Minibinder variants against a NusG-like protein

The target is a NusG-like N-terminal domain-containing protein from Bacteroidota, possibly just one domain of it.

Target sequence: MPDRIIHMRGGAQFHETQNDFTKKAWHVFYLRPRNERIATRLISNHGYEVFCPAIPKSRLWKNRQRKKIWFPLFPNYLFVFTYHHEIYTIRRISQVVNFVSFAGKPSTITEKEVDGIRKMLELGNVITVENQFSSGEHVRIVSGPLKGHEGILVKRQNKSRFGIRLKAISHSVFIDICQSDLEKLKKAH

Starting binder sequence: QEDEEEDEEEEEEAYEEYMEGYDEEDLKRMEELYEKFKRGDITPEEFEEFEELMQKYMEYYRRKFFQ

A model of the two together, with the target as the first chain:
């Protein structure tokens, strides 16, 4: 039954997986609803390196203080940098539904994808997320903090936006971009 | 530290309040199906139902936070 979650990602092109079990990779886990923060804490406390990207939203809190509340970019997903064998141990944690897999092989995201998302979060621009492997013109960033990252250029609400597509979870993450900071690539998809 | 723990509790309360408008019956059903999944009692049809509920939840979340 664990592989049934994969249909949520069924339109995405699966890149060739190089499962080097001697090296750590960013493994993908699917969580119980609203358990991202608890799972991050528990898994981190067991010594694992965890990535649960989140965006701050300022809220007027109960005694009229403004507080930043962190909301996950990818609800129900968590990434753990660890060895292949550890995914079965992590799966046993009560907040974890399963690790994500395609065609019977555990899914990972790349260090470059993680770096891109971290940098998007640091920039302070408006970030949006689409629950699909979105389509757009292929581009590469040639200047600025995201330099060297590749992704798609789309138009949303009359703005040009750069997107990183996460094949493993069929999500796309967008941020405003200046077209002078990118160059177009010619790729068949 | 106690200040960090209190801040986390406040963040959880705010998160729950922000999501309070989500269908409670869908949340209950997701929890029920999750328990069946962890026990190994879930049928293929029930697992498909679970996935559909999770997709609805993710779409609600996206609209609430990222639209």

Every structure and binding outcome described here is a computational prediction, not a measurement.

Q: In the starting binder, our first template, Glu8 forms a salt bridge with target Arg41, and Glu11 with target Arg37. What are Glu8 to Asp and Glu11 to Tyr together predicted to do to the interaction?

A: They tighten it greatly in the model, and this variant becomes the template. Asp8 pairs with both arginines, while Tyr11 packs against target Arg37, Ile69 and Phe71. The pair probably adds nonpolar contact while still balancing the target's charge.

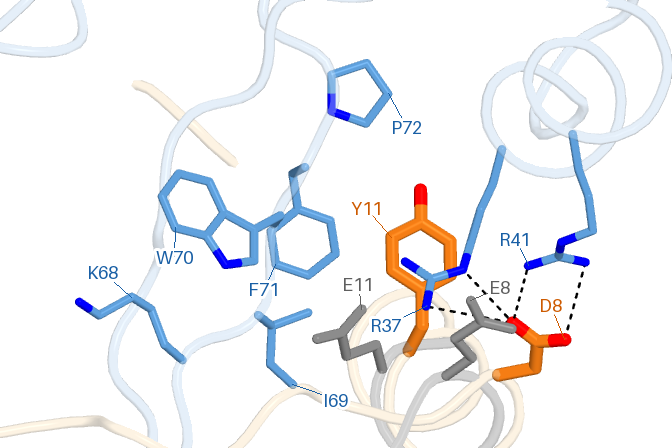
Glu8 to Asp and Glu11 to Tyr near target Arg37, Arg41, Ile69 and Phe71, with old side chains gray, new ones orange and target residues blue. The close-ups each come from a single predicted structure, whose polar contacts are dashed; the text counts only contacts that most of the models share.

Q: Binder Tyr15 lies against target Arg34 and Phe71, while binder Phe47 has no lasting contact. Does the variant with Tyr15 to Asn and Phe47 to Leu show enhanced predicted affinity?

A: No, it is greatly diminished, so the template stands. Asn15 retains only Arg34, Leu47 makes no lasting contact, and the binder shifts, with Tyr11 leaving target Ile69 and Phe71. Lost aromatic packing is a plausible cause, though either mutation could contribute.

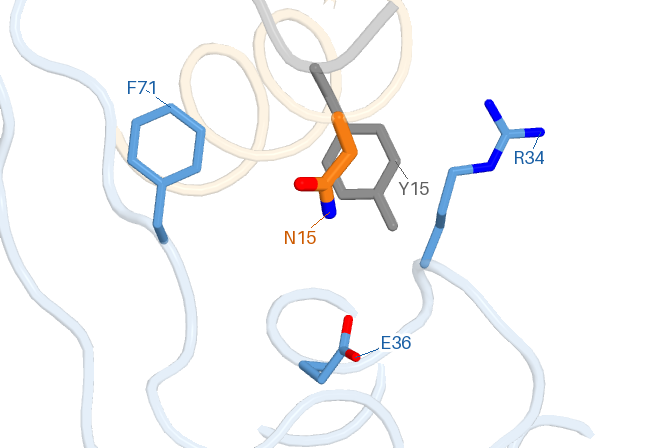
Tyr15 to Asn, with target Arg34, Glu36 and Phe71.

Q: Binder Tyr61 hydrogen-bonds to the backbone of target Pro72 and rests on Pro75. True or false: Tyr61 to Arg would boost predicted affinity.

A: False; predicted affinity falls sharply, and the mutation is dropped. The variant cannot be placed on the target reliably, so its contacts are unknown. A flexible, charged chain is presumably a poor substitute for a ring lying on proline.

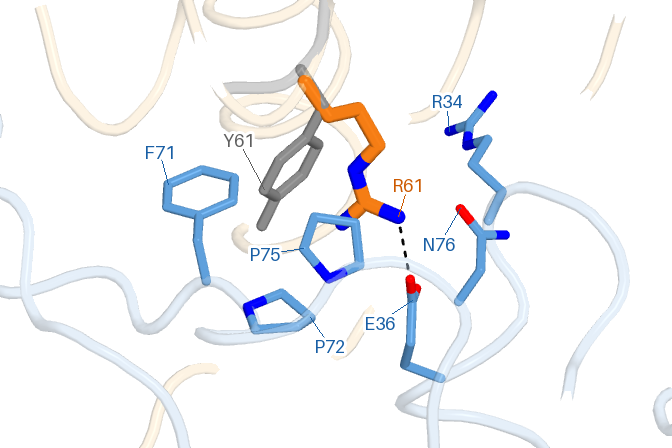
Tyr61 to Arg, with target Phe71, Pro72, Pro75 and Asn76.

Q: Binder Asp8 pairs with target Arg37 and Arg41, and binder Glu12 with target Arg34. Say what Asp8 to Asn plus Glu12 to Asn does to the modelled interaction.

A: Nothing notable; the modelled interaction holds, and the template stays. Asn8 hydrogen-bonds to Arg37 and Asn12 to Arg34, which may make up for the missing salt bridges.

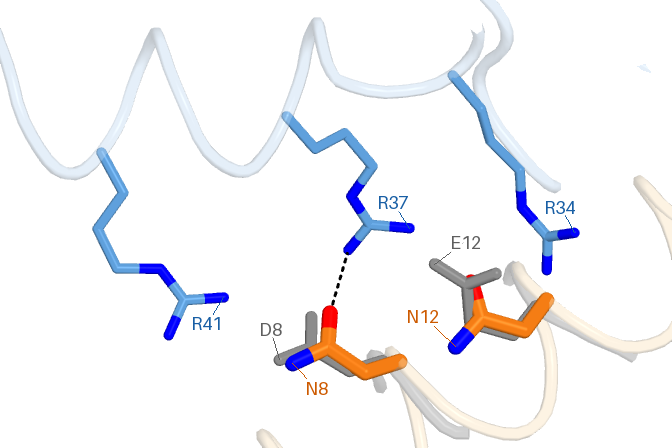
Asp8 to Asn and Glu12 to Asn, with target Arg34, Arg37 and Arg41.

Q: In the binder's opening loop, Glu4 grazes target Lys67. Glu6 pairs with target Arg37, packs on it and Ile69, and hydrogen-bonds to the Trp70 backbone. Does Glu4 to Asp with Glu6 to Met enhance predicted affinity?

A: No, it is diminished, and neither is kept. Asp4 makes backbone hydrogen bonds with target Arg66 and Lys68, while Met6 lies among target Arg59, Trp61, Lys67 and Ile69. These gains may not repay the lost salt bridge and binder Tyr11's lost contact with target Phe71.

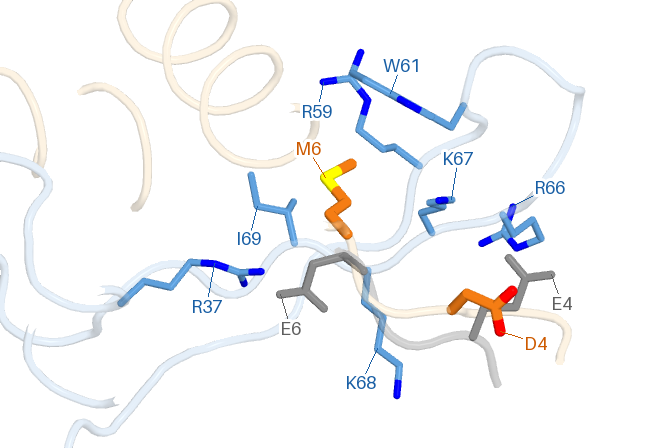
Glu4 to Asp and Glu6 to Met, with target Arg37, Trp61, Arg66, Lys68 and Ile69.

Q: Binder Ala14, in the first helix, sits against target Arg59 and Ile69. True or false: Ala14 to Ile would raise predicted affinity.

A: False; it drops steeply in the prediction, so alanine stays. Ile14 also reaches target Trp61, but binder Glu13 loses that residue and Glu10 stops packing on target Lys67. The branched side chain probably crowds a close fit.

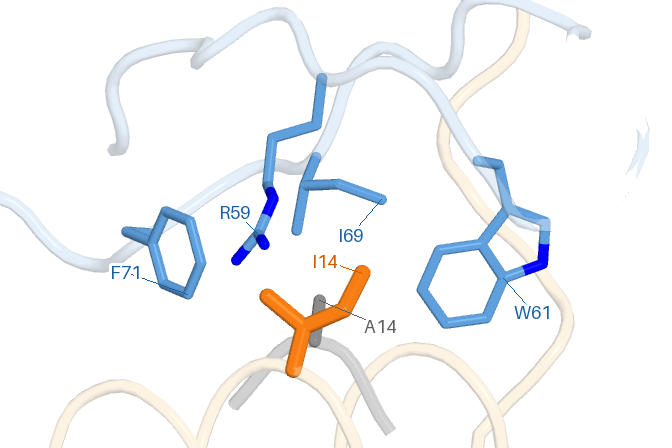
Ala14 to Ile, with target Arg59, Trp61 and Ile69.

Q: Binder Arg62, in the third helix, touches target Asn131 and hydrogen-bonds to His171. What is Arg62 to Trp expected to do to the interaction?

A: It is expected to tighten it, and the variant becomes the template. Trp62 packs against target Val129 and His171 and hydrogen-bonds to the Leu73 backbone. An indole seems to suit this partly nonpolar site, offering both a broad ring and a hydrogen-bond donor.

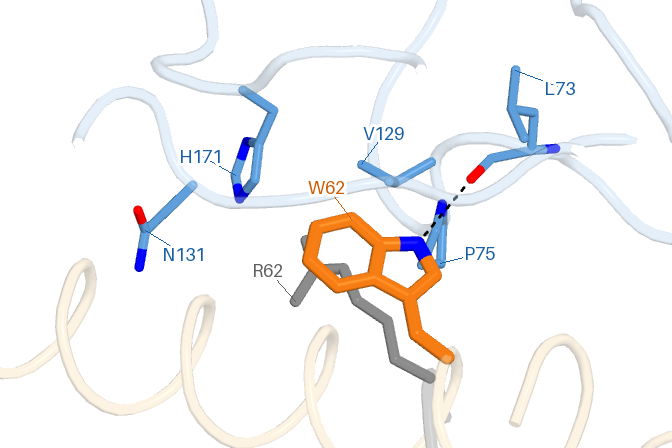
Arg62 to Trp, with target Leu73, Val129, Asn131 and His171.

Q: Binder Glu12 forms a salt bridge with target Arg34. Does the Glu12 to Leu variant show enhanced predicted affinity over the template?

A: No, it is comparable, and the template is unchanged. Leu12 only brushes Arg34, which suggests that this salt bridge adds little.

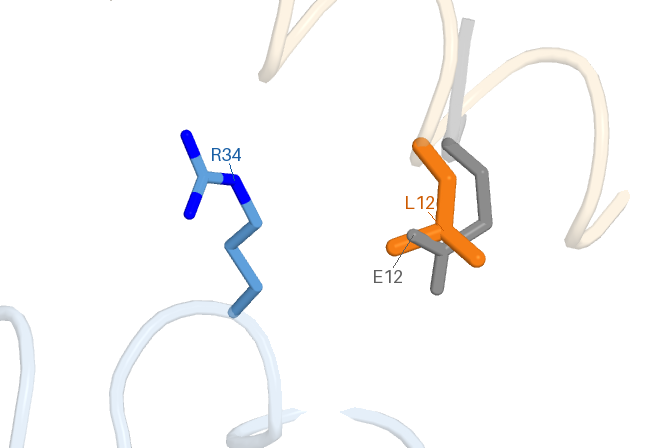
Glu12 to Leu, with target Arg34.

Q: Binder Asp8 bridges target Arg37 and Arg41. True or false: Asp8 to Glu would boost predicted affinity.

A: False; predicted affinity stays level, and Asp8 remains. Glu8 pairs with both arginines too. Since undoing this half of the first variant costs nothing evident, Tyr11 probably supplied most of that gain.

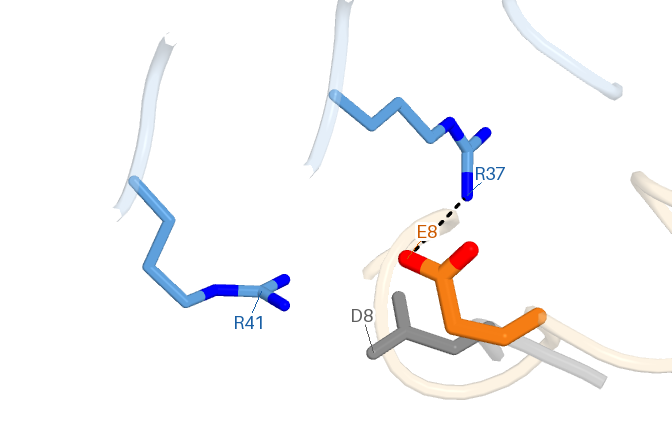
Asp8 to Glu, with target Arg37 and Arg41.

Q: Binder Glu2 has no persistent contact, and binder Phe47 now skims target Tyr30. Say what Glu2 to Ala with Phe47 to Leu does to the modelled interaction.

A: It loosens in the model, so both are discarded. Neither new residue holds a target contact, and binder Phe37 leaves target Tyr30. The direct contacts explain little, though Phe47 may help position the binder's helices.

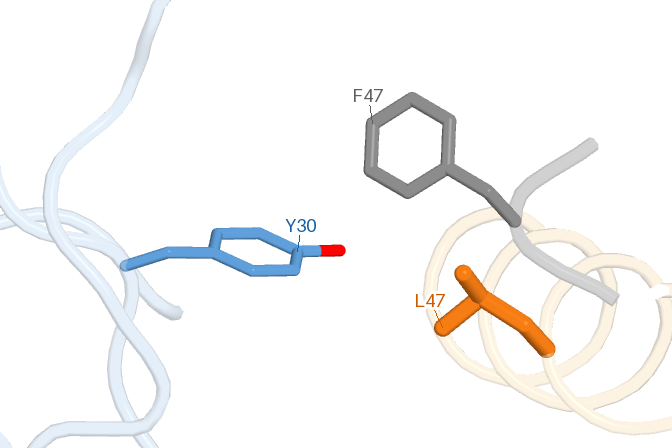
Phe47 to Leu, with target Tyr30.

Q: Binder Tyr11 packs against target Arg37, Ile69 and Phe71. Is Tyr11 to Arg predicted to enhance affinity?

A: No, predicted affinity is much diminished, and Tyr11 stays. Arg11 loses Ile69 and Phe71 and brings positive charge close to target Arg37 and Arg41, while binder Asp8 stops pairing with Arg37. Repulsion and lost packing probably act together.

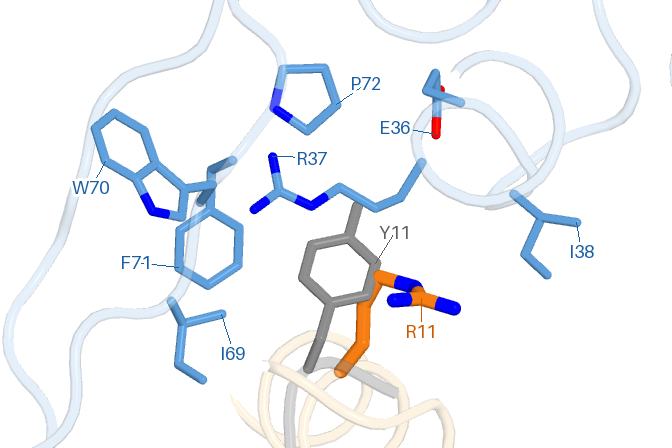
Tyr11 to Arg, with target Arg37, Ile69 and Phe71.

Q: Binder Glu51 lightly touches target Tyr30, and binder Met58 rests on target Pro75, Tyr77 and His171. True or false: Glu51 to Met with Met58 to Gln would boost predicted affinity.

A: True; predicted affinity goes up, and both enter the template. Met51 packs on Tyr30, while Gln58 keeps Pro75 and hydrogen-bonds to its backbone and to target Asn131 and His171. Each seems better matched to its surroundings, but their contributions cannot be separated.

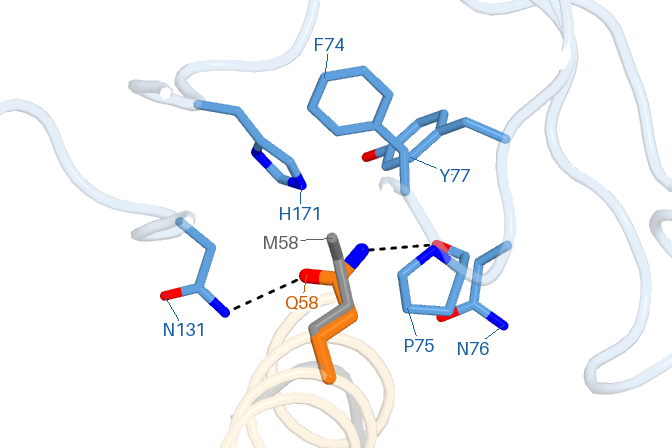
Met58 to Gln, with target Pro75, Tyr77, Asn131 and His171.

Q: Binder Glu12 pairs with target Arg34. Binder Phe65 packs on target Phe71 and has a backbone hydrogen bond with target Lys57. What do Glu12 to Ala and Phe65 to Pro do to the predicted interaction?

A: They loosen it in the prediction, and the template stands. Neither new residue keeps a stable contact. Position 12 has tolerated other changes, so the likelier cause is proline, which removes the aromatic ring and tends to disrupt helices.

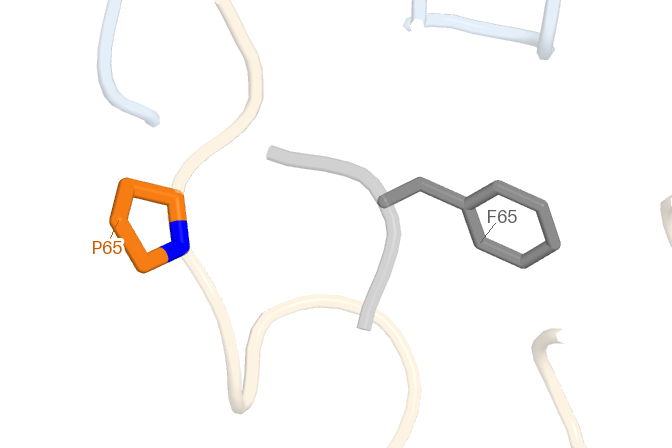
Phe65 to Pro, with the old binder laid onto the new pose and no target residue near enough to draw.

Q: Binder Phe65 contacts target Lys57 and Phe71. Does the Phe65 to Tyr variant show enhanced predicted affinity?

A: No, it is greatly diminished, so Phe65 stays. Tyr65 leaves Phe71, packs on target Ile55 and Lys57, and hydrogen-bonds to the Pro56 backbone. Distant contacts change too, including the loss of binder Phe37 from target Tyr30, so the added hydroxyl may disturb how the binder sits.

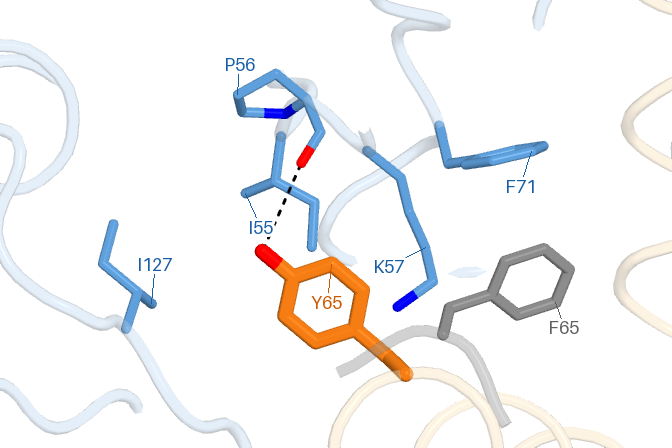
Phe65 to Tyr, with target Ile55, Pro56, Lys57 and Phe71.

Q: Binder Tyr57 lies against target Pro33. True or false: Tyr57 to Gln would raise predicted affinity.

A: False; predicted affinity goes far down, and the mutation is rejected. Gln57 still touches Pro33, but the binder shifts and its Tyr34 loses that proline. The ring may brace the binding arrangement in a way glutamine cannot.

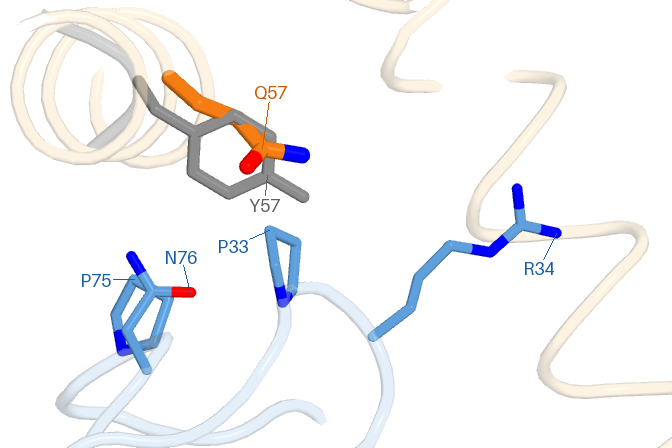
Tyr57 to Gln, with target Pro33, Arg34 and Asn76.

Q: Binder Asp8 pairs with target Arg37 and Arg41. Binder Gln55 packs on target Asn131 and shares a backbone hydrogen bond with it. Say what Asp8 to Glu plus Gln55 to Thr does to the modelled interaction.

A: It loosens in the model, leaving the template as it is. Glu8 keeps its salt bridges. Thr55 keeps the hydrogen bond but not the packing, and binder Gln58 loses its bond to Asn131. Asp8 to Glu was neutral alone, which points toward the shorter threonine.

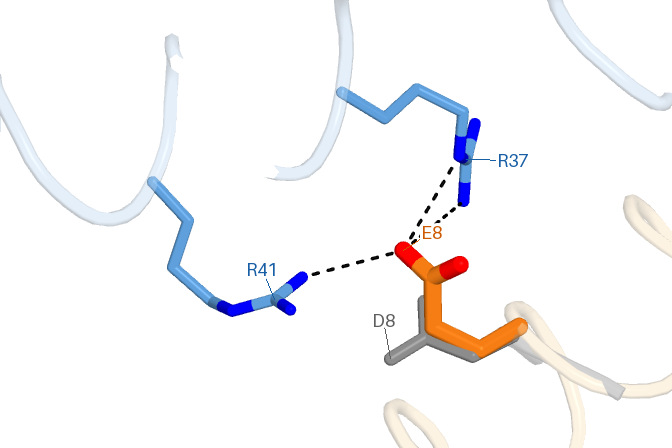
Asp8 to Glu, with target Arg37 and Arg41.

Q: Binder Asp8 still bridges target Arg37 and Arg41, and binder Phe65 still meets target Lys57 and Phe71. Does Asp8 to Ala with Phe65 to Tyr enhance predicted affinity?

A: No, it is greatly diminished, and neither is adopted. Ala8 scarcely reaches Arg41, and the binder shifts. Tyr65 retains Phe71 this time, so losing that contact cannot explain both tyrosine results. Tyr65 alone was already very costly, leaving alanine's share unclear.

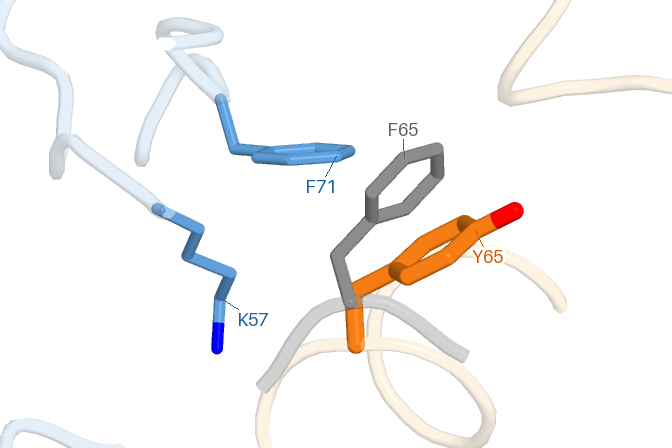
Phe65 to Tyr, with target Lys57 and Phe71.

Q: Binder Tyr34, in the second helix, packs against target Arg32, Pro33 and Val97. True or false: Tyr34 to Met would boost predicted affinity.

A: True; predicted affinity rises, and the variant becomes the template. Met34 keeps the same partners, binder Lys38 gains packing on Val97, and binder Glu31 loses its salt bridge with Arg32. A flexible side chain may fit more snugly, although the contacts do not clearly explain the gain.

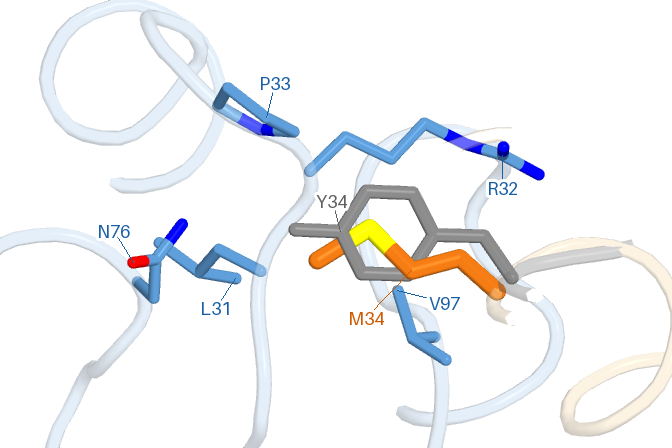
Tyr34 to Met, with target Arg32, Pro33 and Val97.

The best design carries Glu8 to Asp, Glu11 to Tyr, Tyr34 to Met, Glu51 to Met, Met58 to Gln and Arg62 to Trp. It is predicted to bind far better than the starting binder, with a confidently modelled interface.

Final binder sequence: QEDEEEDDEEYEEAYEEYMEGYDEEDLKRMEELMEKFKRGDITPEEFEEFMELMQKYQEYYWRKFFQ

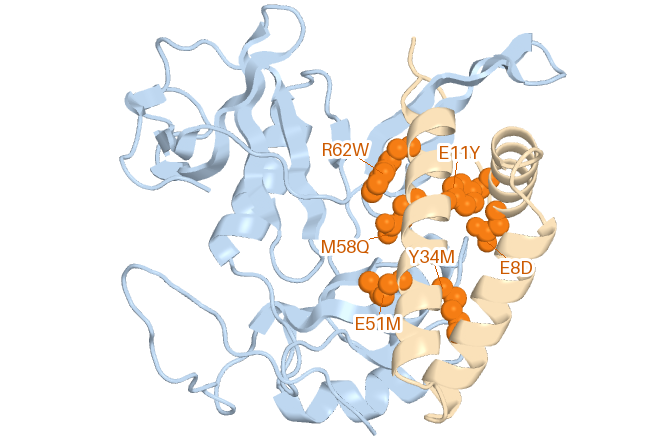
The final complex, with the target pale blue, the binder pale orange and side chains that differ from the start as orange spheres.

Along the binder's first helix, the predictions favor tyrosine at 11 against target Arg37 and Ile69, a small residue at 14, and probably tyrosine at 15. Acidic residues complement this basic face, though binder positions 8 and 12 tolerate some neutral replacements. Around target Tyr30, Pro33 and Val97, they favor nonpolar packing from binder Met34, Tyr57 and possibly Met51. Near target Asn131, binder Gln55 and Gln58 appear well suited, while binder Tyr61, Trp62 and Phe65 supply rings for the target stretch from Phe71 to Pro75, the first two also hydrogen-bonding to its backbone.

The predictions disfavor arginine at binder positions 11 and 61, branched bulk at 14, glutamine at 57, and tyrosine or, probably, proline at 65. A new local contact is no guarantee of better predicted binding when contacts elsewhere are lost.